A valine on a loop of the target, a ubiquitin-like domain-containing protein from Bilateria, offers a binder both a greasy side chain and a backbone open to hydrogen bonding. The starting nanobody meets this loop and the neighbouring strands. All structures here are computed, and so is every verdict on whether a mutation helps, harms or spares binding; nothing is measured.

Target: QINLKLILVSGKTKEFLFYPSDCVGVITQHVYENWPSGWSDEVLPPRNILRLIYQGRFLHGNVTLGALHLHPGSTTVMHLVMREQLPEPNYQGLV

Starting nanobody: EVQLVESGGGVVQPGGSLRLSCVASRIGVILELIAWYRQTPGNQRDWLATINRGGIAMYADSVKGRFTVSRDNAKNTVYLQMNSLRPEDTALYYCRDMIRGYWGQGTLVTVSS

Modelled complex:
């Protein structure tokens, strides 16, 4: 399993375990549905608009953790943000 | 319309240092998640570093140890400190508001002897 440390814009963090076969869409849905108790004072929108940013790029929902070549046994850090649309490719960091 | 303004670019010798600044053009706009990029002609913008409101920073491997991103919340300003500059660091440097999607217009850094 791959350990993801997700960081909110506030600086709060939480770690989650996922499989290499899990795509970003599944990950963000899992986090949305299992919002950590330590984040209870964060505003969670009524629709799932969670996005992941890794290495300065927004990850498309179809990207798997295996496609990112992440290492089991180490912690990978990503920013978790709330945004309704992914930016255009090429200049906005979409993988 | 909110825009970002970069400043602090200039000409510096190899081994020198520069500090870039990123501010919002409108008063009252809080910089929540800001990333720095650079671009040379004919190439995509390369990600360098990101900092959130809580001060947590992440860096591209190519600049780790030489560049430091920081913020001054009292001035609502994000900085990029660039040390040990090399000629290959010559580029147009941009900040981006990752939440709102806005880019600045860029500030030019030239590293030459």
């Amino acid at each position: 399993q791959i350990n993801l440390k997700l960081i909110l814009v506030s600086g709060k963090t939480k770690e989650f375990l996922f499989y290499p076969s899990d795509c970003v869409g599944v990950i963000t849905q899992h986090v949305y549905e299992n919002w950590p108790s330590g984040w209870s004072d964060e505003v969670l929108p009524p629709r799932n608009i969670l996005r992941l940013i890794y290495q300065g790029r927004f990850l498309h929902g179809n990207v798997t953790l295996g496609a990112l070549h992440l290492h089991p046994g180490s912690t990978t850090v990503m920013h978790l943000v709330m945004r309704e649309q992914l930016p255009e490719p090429n200049y906005q960091g979409l993988v | 319309e909110v825009q970002l303004v970069e400043s602090g670019g200039g000409v510096v010798q190899p081994g020198g240092s520069l500090r870039l600044s990123c501010v919002a053009s409108r008063i009252g706009v809080i910089l929540e998640l800001i990333a720095w990029y650079r671009q040379t002609p004919g190439n995509q913008r390369d990600w360098l570093a990101t900092i959130n409101r809580g001060g947590i920073a992440m860096y591209a491997d190519s600049v780790k140890g030489r560049f430091t991103v920081s913020r001054d919340n009292a001035k609502n300003t994000v900085y990029l400190q660039m040390n040990s500059l090399r000629p290959e660091d010559t580029a147009l440097y941009y900040c981006r508001d990752m939440i709102r999607g806005y880019w600045g217009q860029g500030t030019l850094v030239t590293v030459s002897s």

Numbering runs sequentially along each chain, without an antibody scheme. The valine is target V9, held by the backbones of binder R53 and G54 in CDR2. Binder L33, T50 and M58 surround target H79, framework residues Y37 and W47 meet the target's Q55–G56 turn, and CDR3 reaches target I53, F58, V81 and R83. Mutations are always in the binder, each made on the running best.

N52T alters a CDR2 asparagine that hydrogen-bonds to the backbone of target L8 and rests against V9. The mutant ranks better and becomes the running best. Threonine gives up the hydrogen bond but stays against V9, and binder R53 now leans on that valine too. A compact, branched side chain may let the two loops nest more closely.

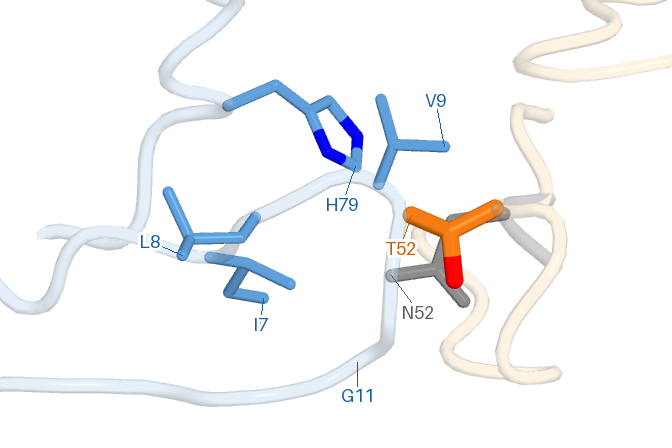
N52T near target L8 and V9, with the old side chain gray, the new one orange and target residues blue. Throughout, dashed lines are the polar contacts of just the one model drawn; the text follows the consensus of the predictions, so the two can differ.

E32Y+R96V replaces a CDR1 glutamate lying against target V9 and a CDR3 arginine that grazes target P87. The pair comes out far behind in the prediction and is dropped. No reliable binding arrangement emerges, so there are no new contacts to interpret, and this mutant cannot apportion the blame.

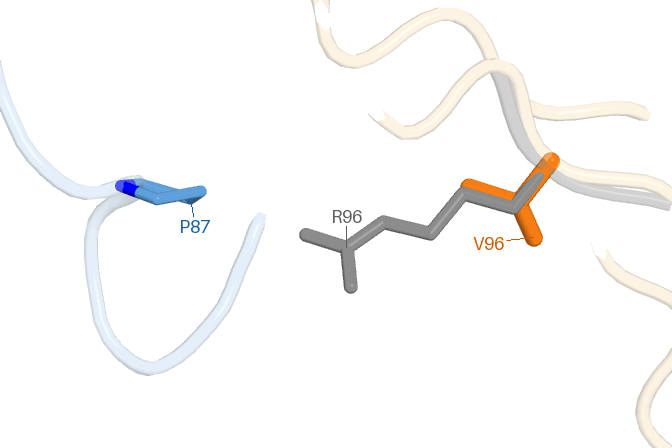
R96V beside target P87, with the mutant laid onto the earlier design's pose.

E32M+G101K changes the same glutamate along with a CDR3 glycine that only brushes target R83. This is predicted to destabilize the complex. Methionine keeps the V9 contact, while lysine reaches target F58 but brings its positive charge close to target R51 and R83. The binder shifts, and its I99 loses a backbone hydrogen bond to R83. Repulsion is a plausible cause, though the methionine may contribute.

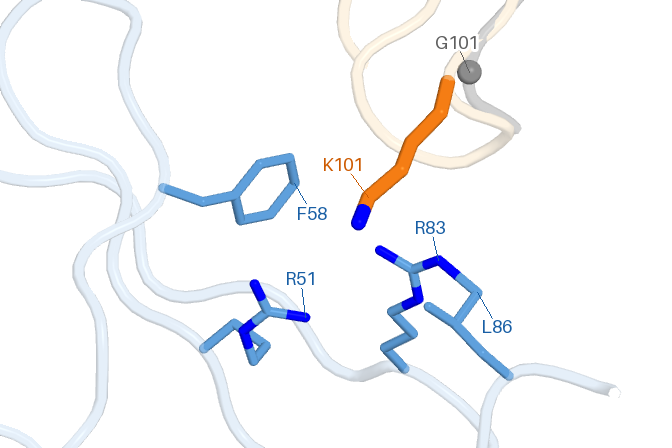
G101K among target R51, F58 and R83.

I99W enlarges a CDR3 residue that sits against target V81 and bonds through its backbone to R83. The mutant is a poorer predicted binder. Tryptophan keeps both interactions and extends to target V9, but the side chain of binder R53 loses its contact there. The large ring may displace an existing partner of the valine without improving the fit.

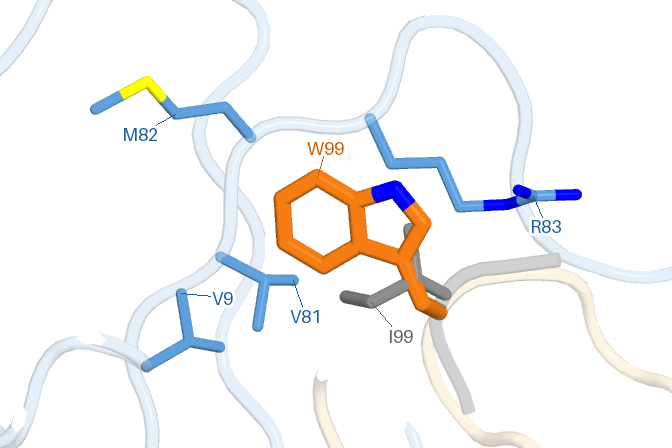
I99W with target V9, V81 and R83.

G54H+I56L changes the CDR2 glycine whose backbone pairs with target V9 and the isoleucine covering target I7 and G11. It ranks far worse, and the prediction finds no dependable way to dock it. Glycine allows tight turns that other residues resist, so histidine may distort the loop, but leucine's different branching could also matter.

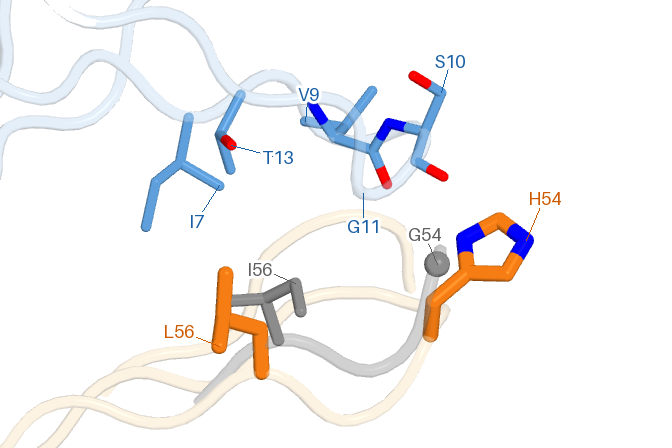
G54H+I56L near target I7, V9, S10 and G11.

T50E+I99R puts charges in place of the CDR2 threonine against target H79 and the isoleucine against target V81. The combination is predicted to be damaging. Glutamate hydrogen-bonds to H79, while arginine bonds to target N48 and the M82 backbone and forms a salt bridge with E84. However, the V81 contact disappears and the binder shifts. Added polar bonds must repay the cost of shedding water, and here they may not make up for the lost hydrophobic contact.

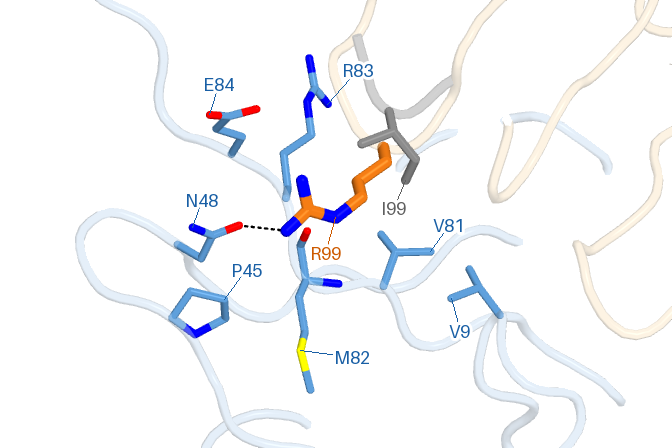
I99R among target N48, V81, M82, R83 and E84.

G54F changes only the glycine that pairs with the backbone of target V9. It comes out behind in the prediction. The ring lies against target V9 and S10, but the backbone bonds from binder positions 53 and 54 are gone, as are the contacts of the T52 and R53 side chains with V9. A bulky residue here seems to pry the loops apart.

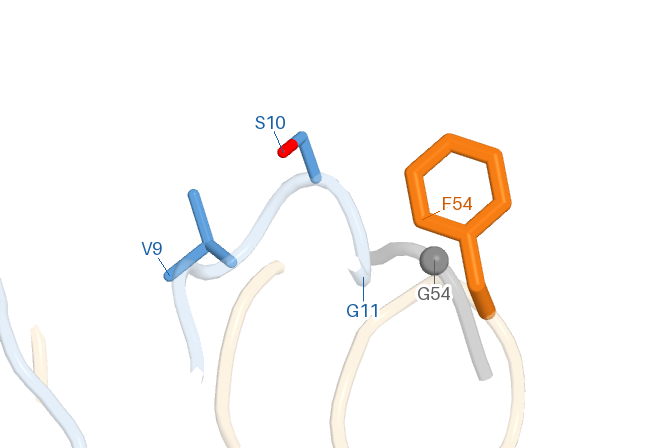
G54F beside target V9, S10 and G11.

T52Y swaps the threonine resting on target V9 for a large aromatic residue. The mutant is a much poorer predicted binder and has no well-defined placement on the target. Since asparagine and threonine both fit here, the likeliest explanation is that tyrosine lacks room.

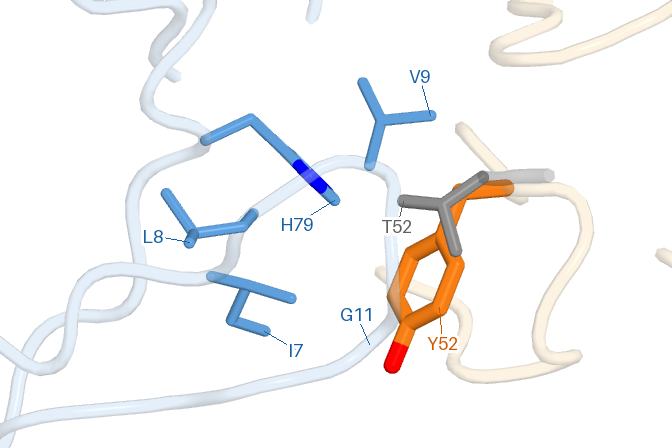
T52Y near target I7, L8, V9 and H79.

G101D puts an acid in place of the glycine at the fringe of target R83. It is predicted to stabilize the complex greatly and joins N52T in the running best. Aspartate forms a salt bridge with R83, and binder I99 gains contact with target V9 while giving up its backbone bond to R83. Binder R96 now lies close to R83, a like-charge pairing that the aspartate may help offset. Charge complementarity would explain both this gain and the setback of the mutant carrying lysine here.

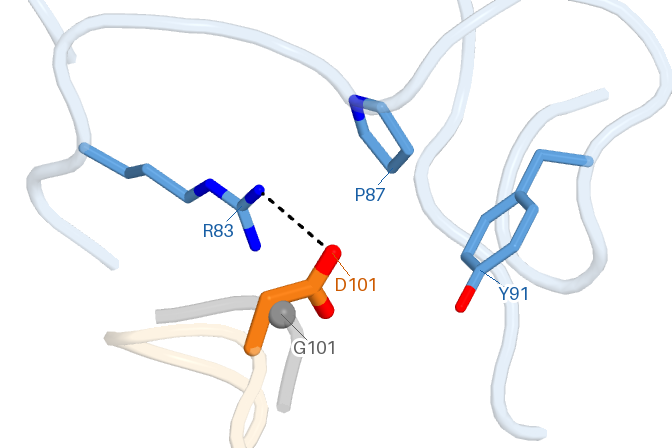
G101D with target R83, P87 and Y91.

T50K lengthens and charges the small residue against target H79. The mutant ranks far worse, with no trustworthy complex to inspect. A lysine in this part of the interface probably has little space and no acidic partner to compensate for burying its charge.

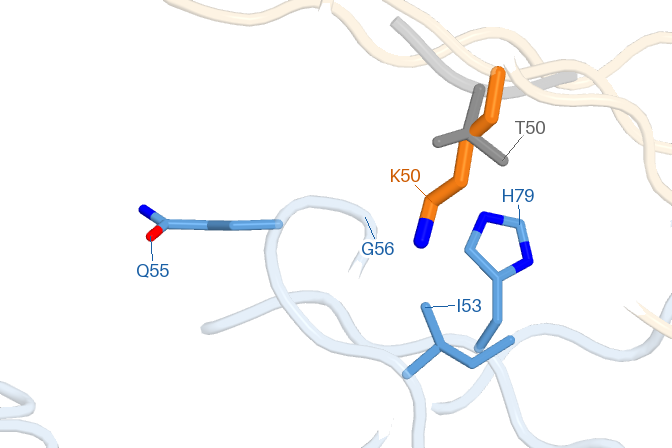
T50K near target I53, Q55, G56 and H79.

R53Y replaces the CDR2 arginine that meets target V9 through both backbone and side chain. The change is predicted to be severely damaging. Yet tyrosine keeps both interactions, so the contacts do not explain the result.

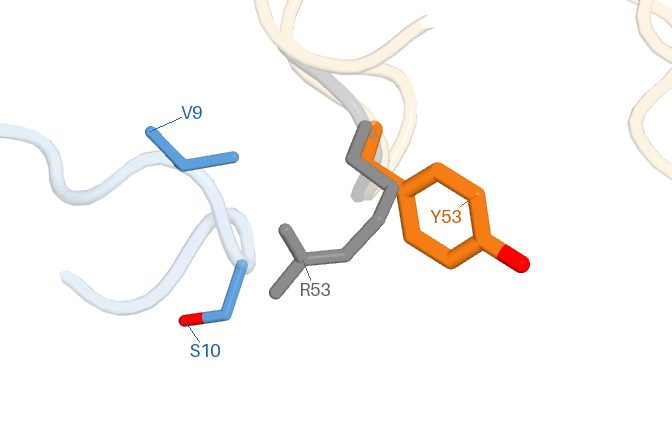
R53Y beside target V9 and S10.

R53L+D101G changes that same arginine and removes the aspartate paired with target R83. It comes out far behind in the prediction. Leucine preserves the V9 interactions, but the salt bridge is gone, and binder M98 loses its contact with target F58 and its backbone bond to R83. Binder I99 regains its own bond to R83. Undoing G101D could account for much of the fall, so leucine's share is unknown.

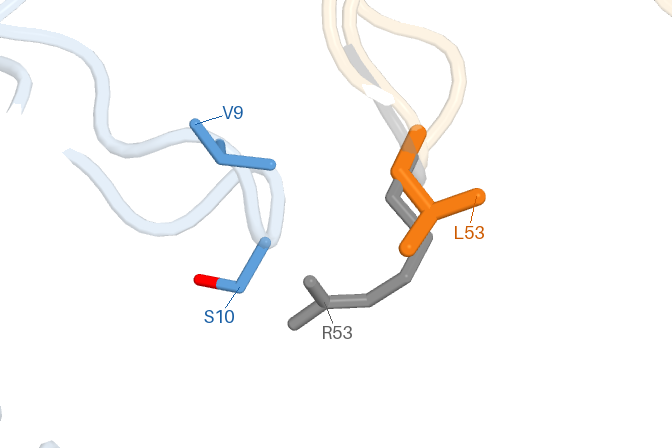
R53L beside target V9 and S10.

R96Q+D101Y neutralizes both binder charges near target R83, the repelling arginine and the bridging aspartate. The mutant ranks worse. Glutamine makes no lasting contact, tyrosine spreads over target R83, P87 and Y91, and binder T50 gains a hydrogen bond to target H79. Broader contact and relief of repulsion together apparently fall short of replacing the salt bridge.

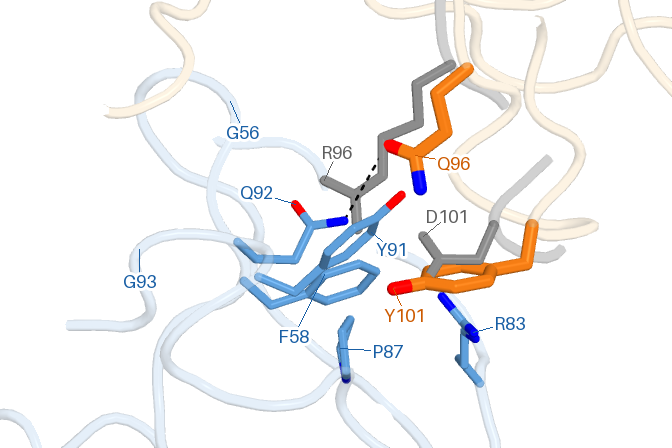
R96Q+D101Y near target R83, P87 and Y91.

E32Y is now tried alone, on a glutamate that in this design only skims target V9. It is predicted to destabilize the complex. Tyrosine makes fuller contact with the valine, which leaves the loss without an evident cause. The earlier pairing with R96V fared worse still, hinting that R96V did harm of its own, although the background has since changed.

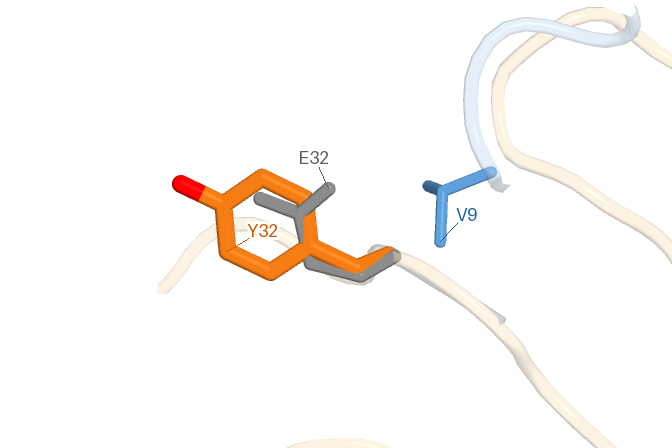
E32Y beside target V9.

M58L+R100K changes the CDR2 methionine lying over target V77 and H79, and a CDR3 arginine with no persistent target contact. The pair is predicted to be advantageous and enters the running best. Leucine retains both contacts and adds target I7, while lysine likewise stays clear of the target. Binder T50 gains a hydrogen bond to H79, and binder W103 loses contact with target Y91. A snugger fit of the branched leucine is the natural reading, but neither mutation is tested alone.

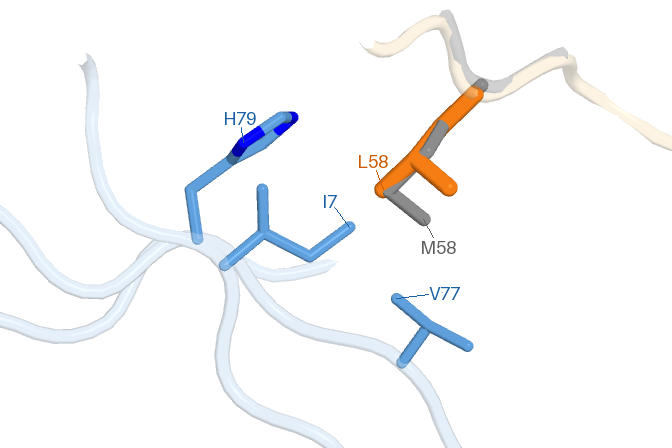
M58L against target I7, V77 and H79.

T50L replaces the threonine that now both touches and hydrogen-bonds to target H79. The mutant is a far poorer predicted binder. Leucine still touches the histidine but cannot bond to it, and binder L58 loses target I7, although D101 gains contact with target R83. Mutants with glutamate and lysine here also fell behind, the former despite bonding to H79, so small size probably matters as well as the hydroxyl.

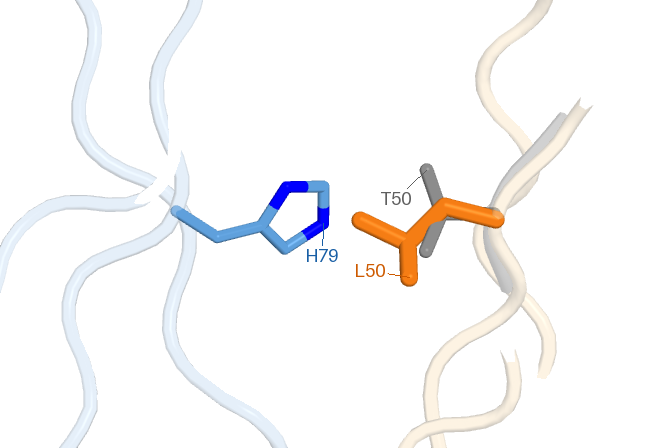
T50L beside target H79.

The best design overall carries N52T+M58L+R100K+G101D. It ranks far better than the start, and its interface is predicted with confidence.

Final nanobody: EVQLVESGGGVVQPGGSLRLSCVASRIGVILELIAWYRQTPGNQRDWLATITRGGIALYADSVKGRFTVSRDNAKNTVYLQMNSLRPEDTALYYCRDMIKDYWGQGTLVTVSS

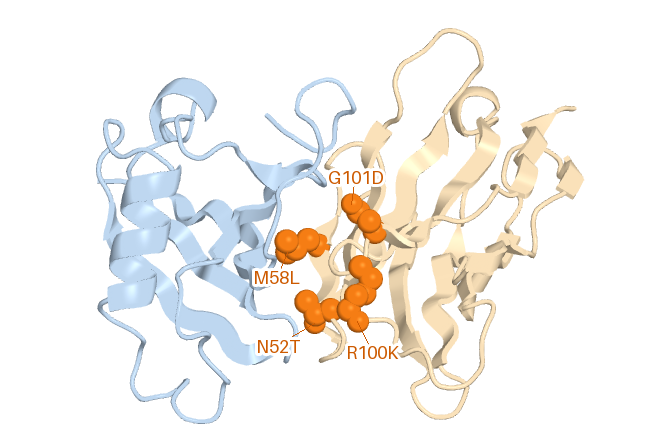
The final complex, with the target pale blue, the binder pale orange and the side chains that differ from the start as orange spheres.

For this target, the predictions favor a close fit around V9 and an acid facing R83. The V9 loop is best met by a compact threonine at binder position 52, arginine at 53 and glycine at 54, with backbone pairing intact. Target H79 suits a small hydroxyl-bearing residue at binder position 50. Aliphatic side chains cover the hydrophobic surface: binder I56 and L58 over target I7 and V77, M98 over target I53 and F58, and I99 over target V81 and V9. Binder L33 at H79, and Y37 and W47 at the Q55–G56 turn, remain throughout but are untested. Aspartate at binder position 101 gives the largest predicted gain.

The predictions disfavor aromatic rings crowded around V9, whether at binder position 32, 52, 53, 54 or 99, as well as longer side chains at 50 and a positive or neutral residue in place of D101. Extra contacts are a poor guide on this surface, since several mutants add them and still rank worse.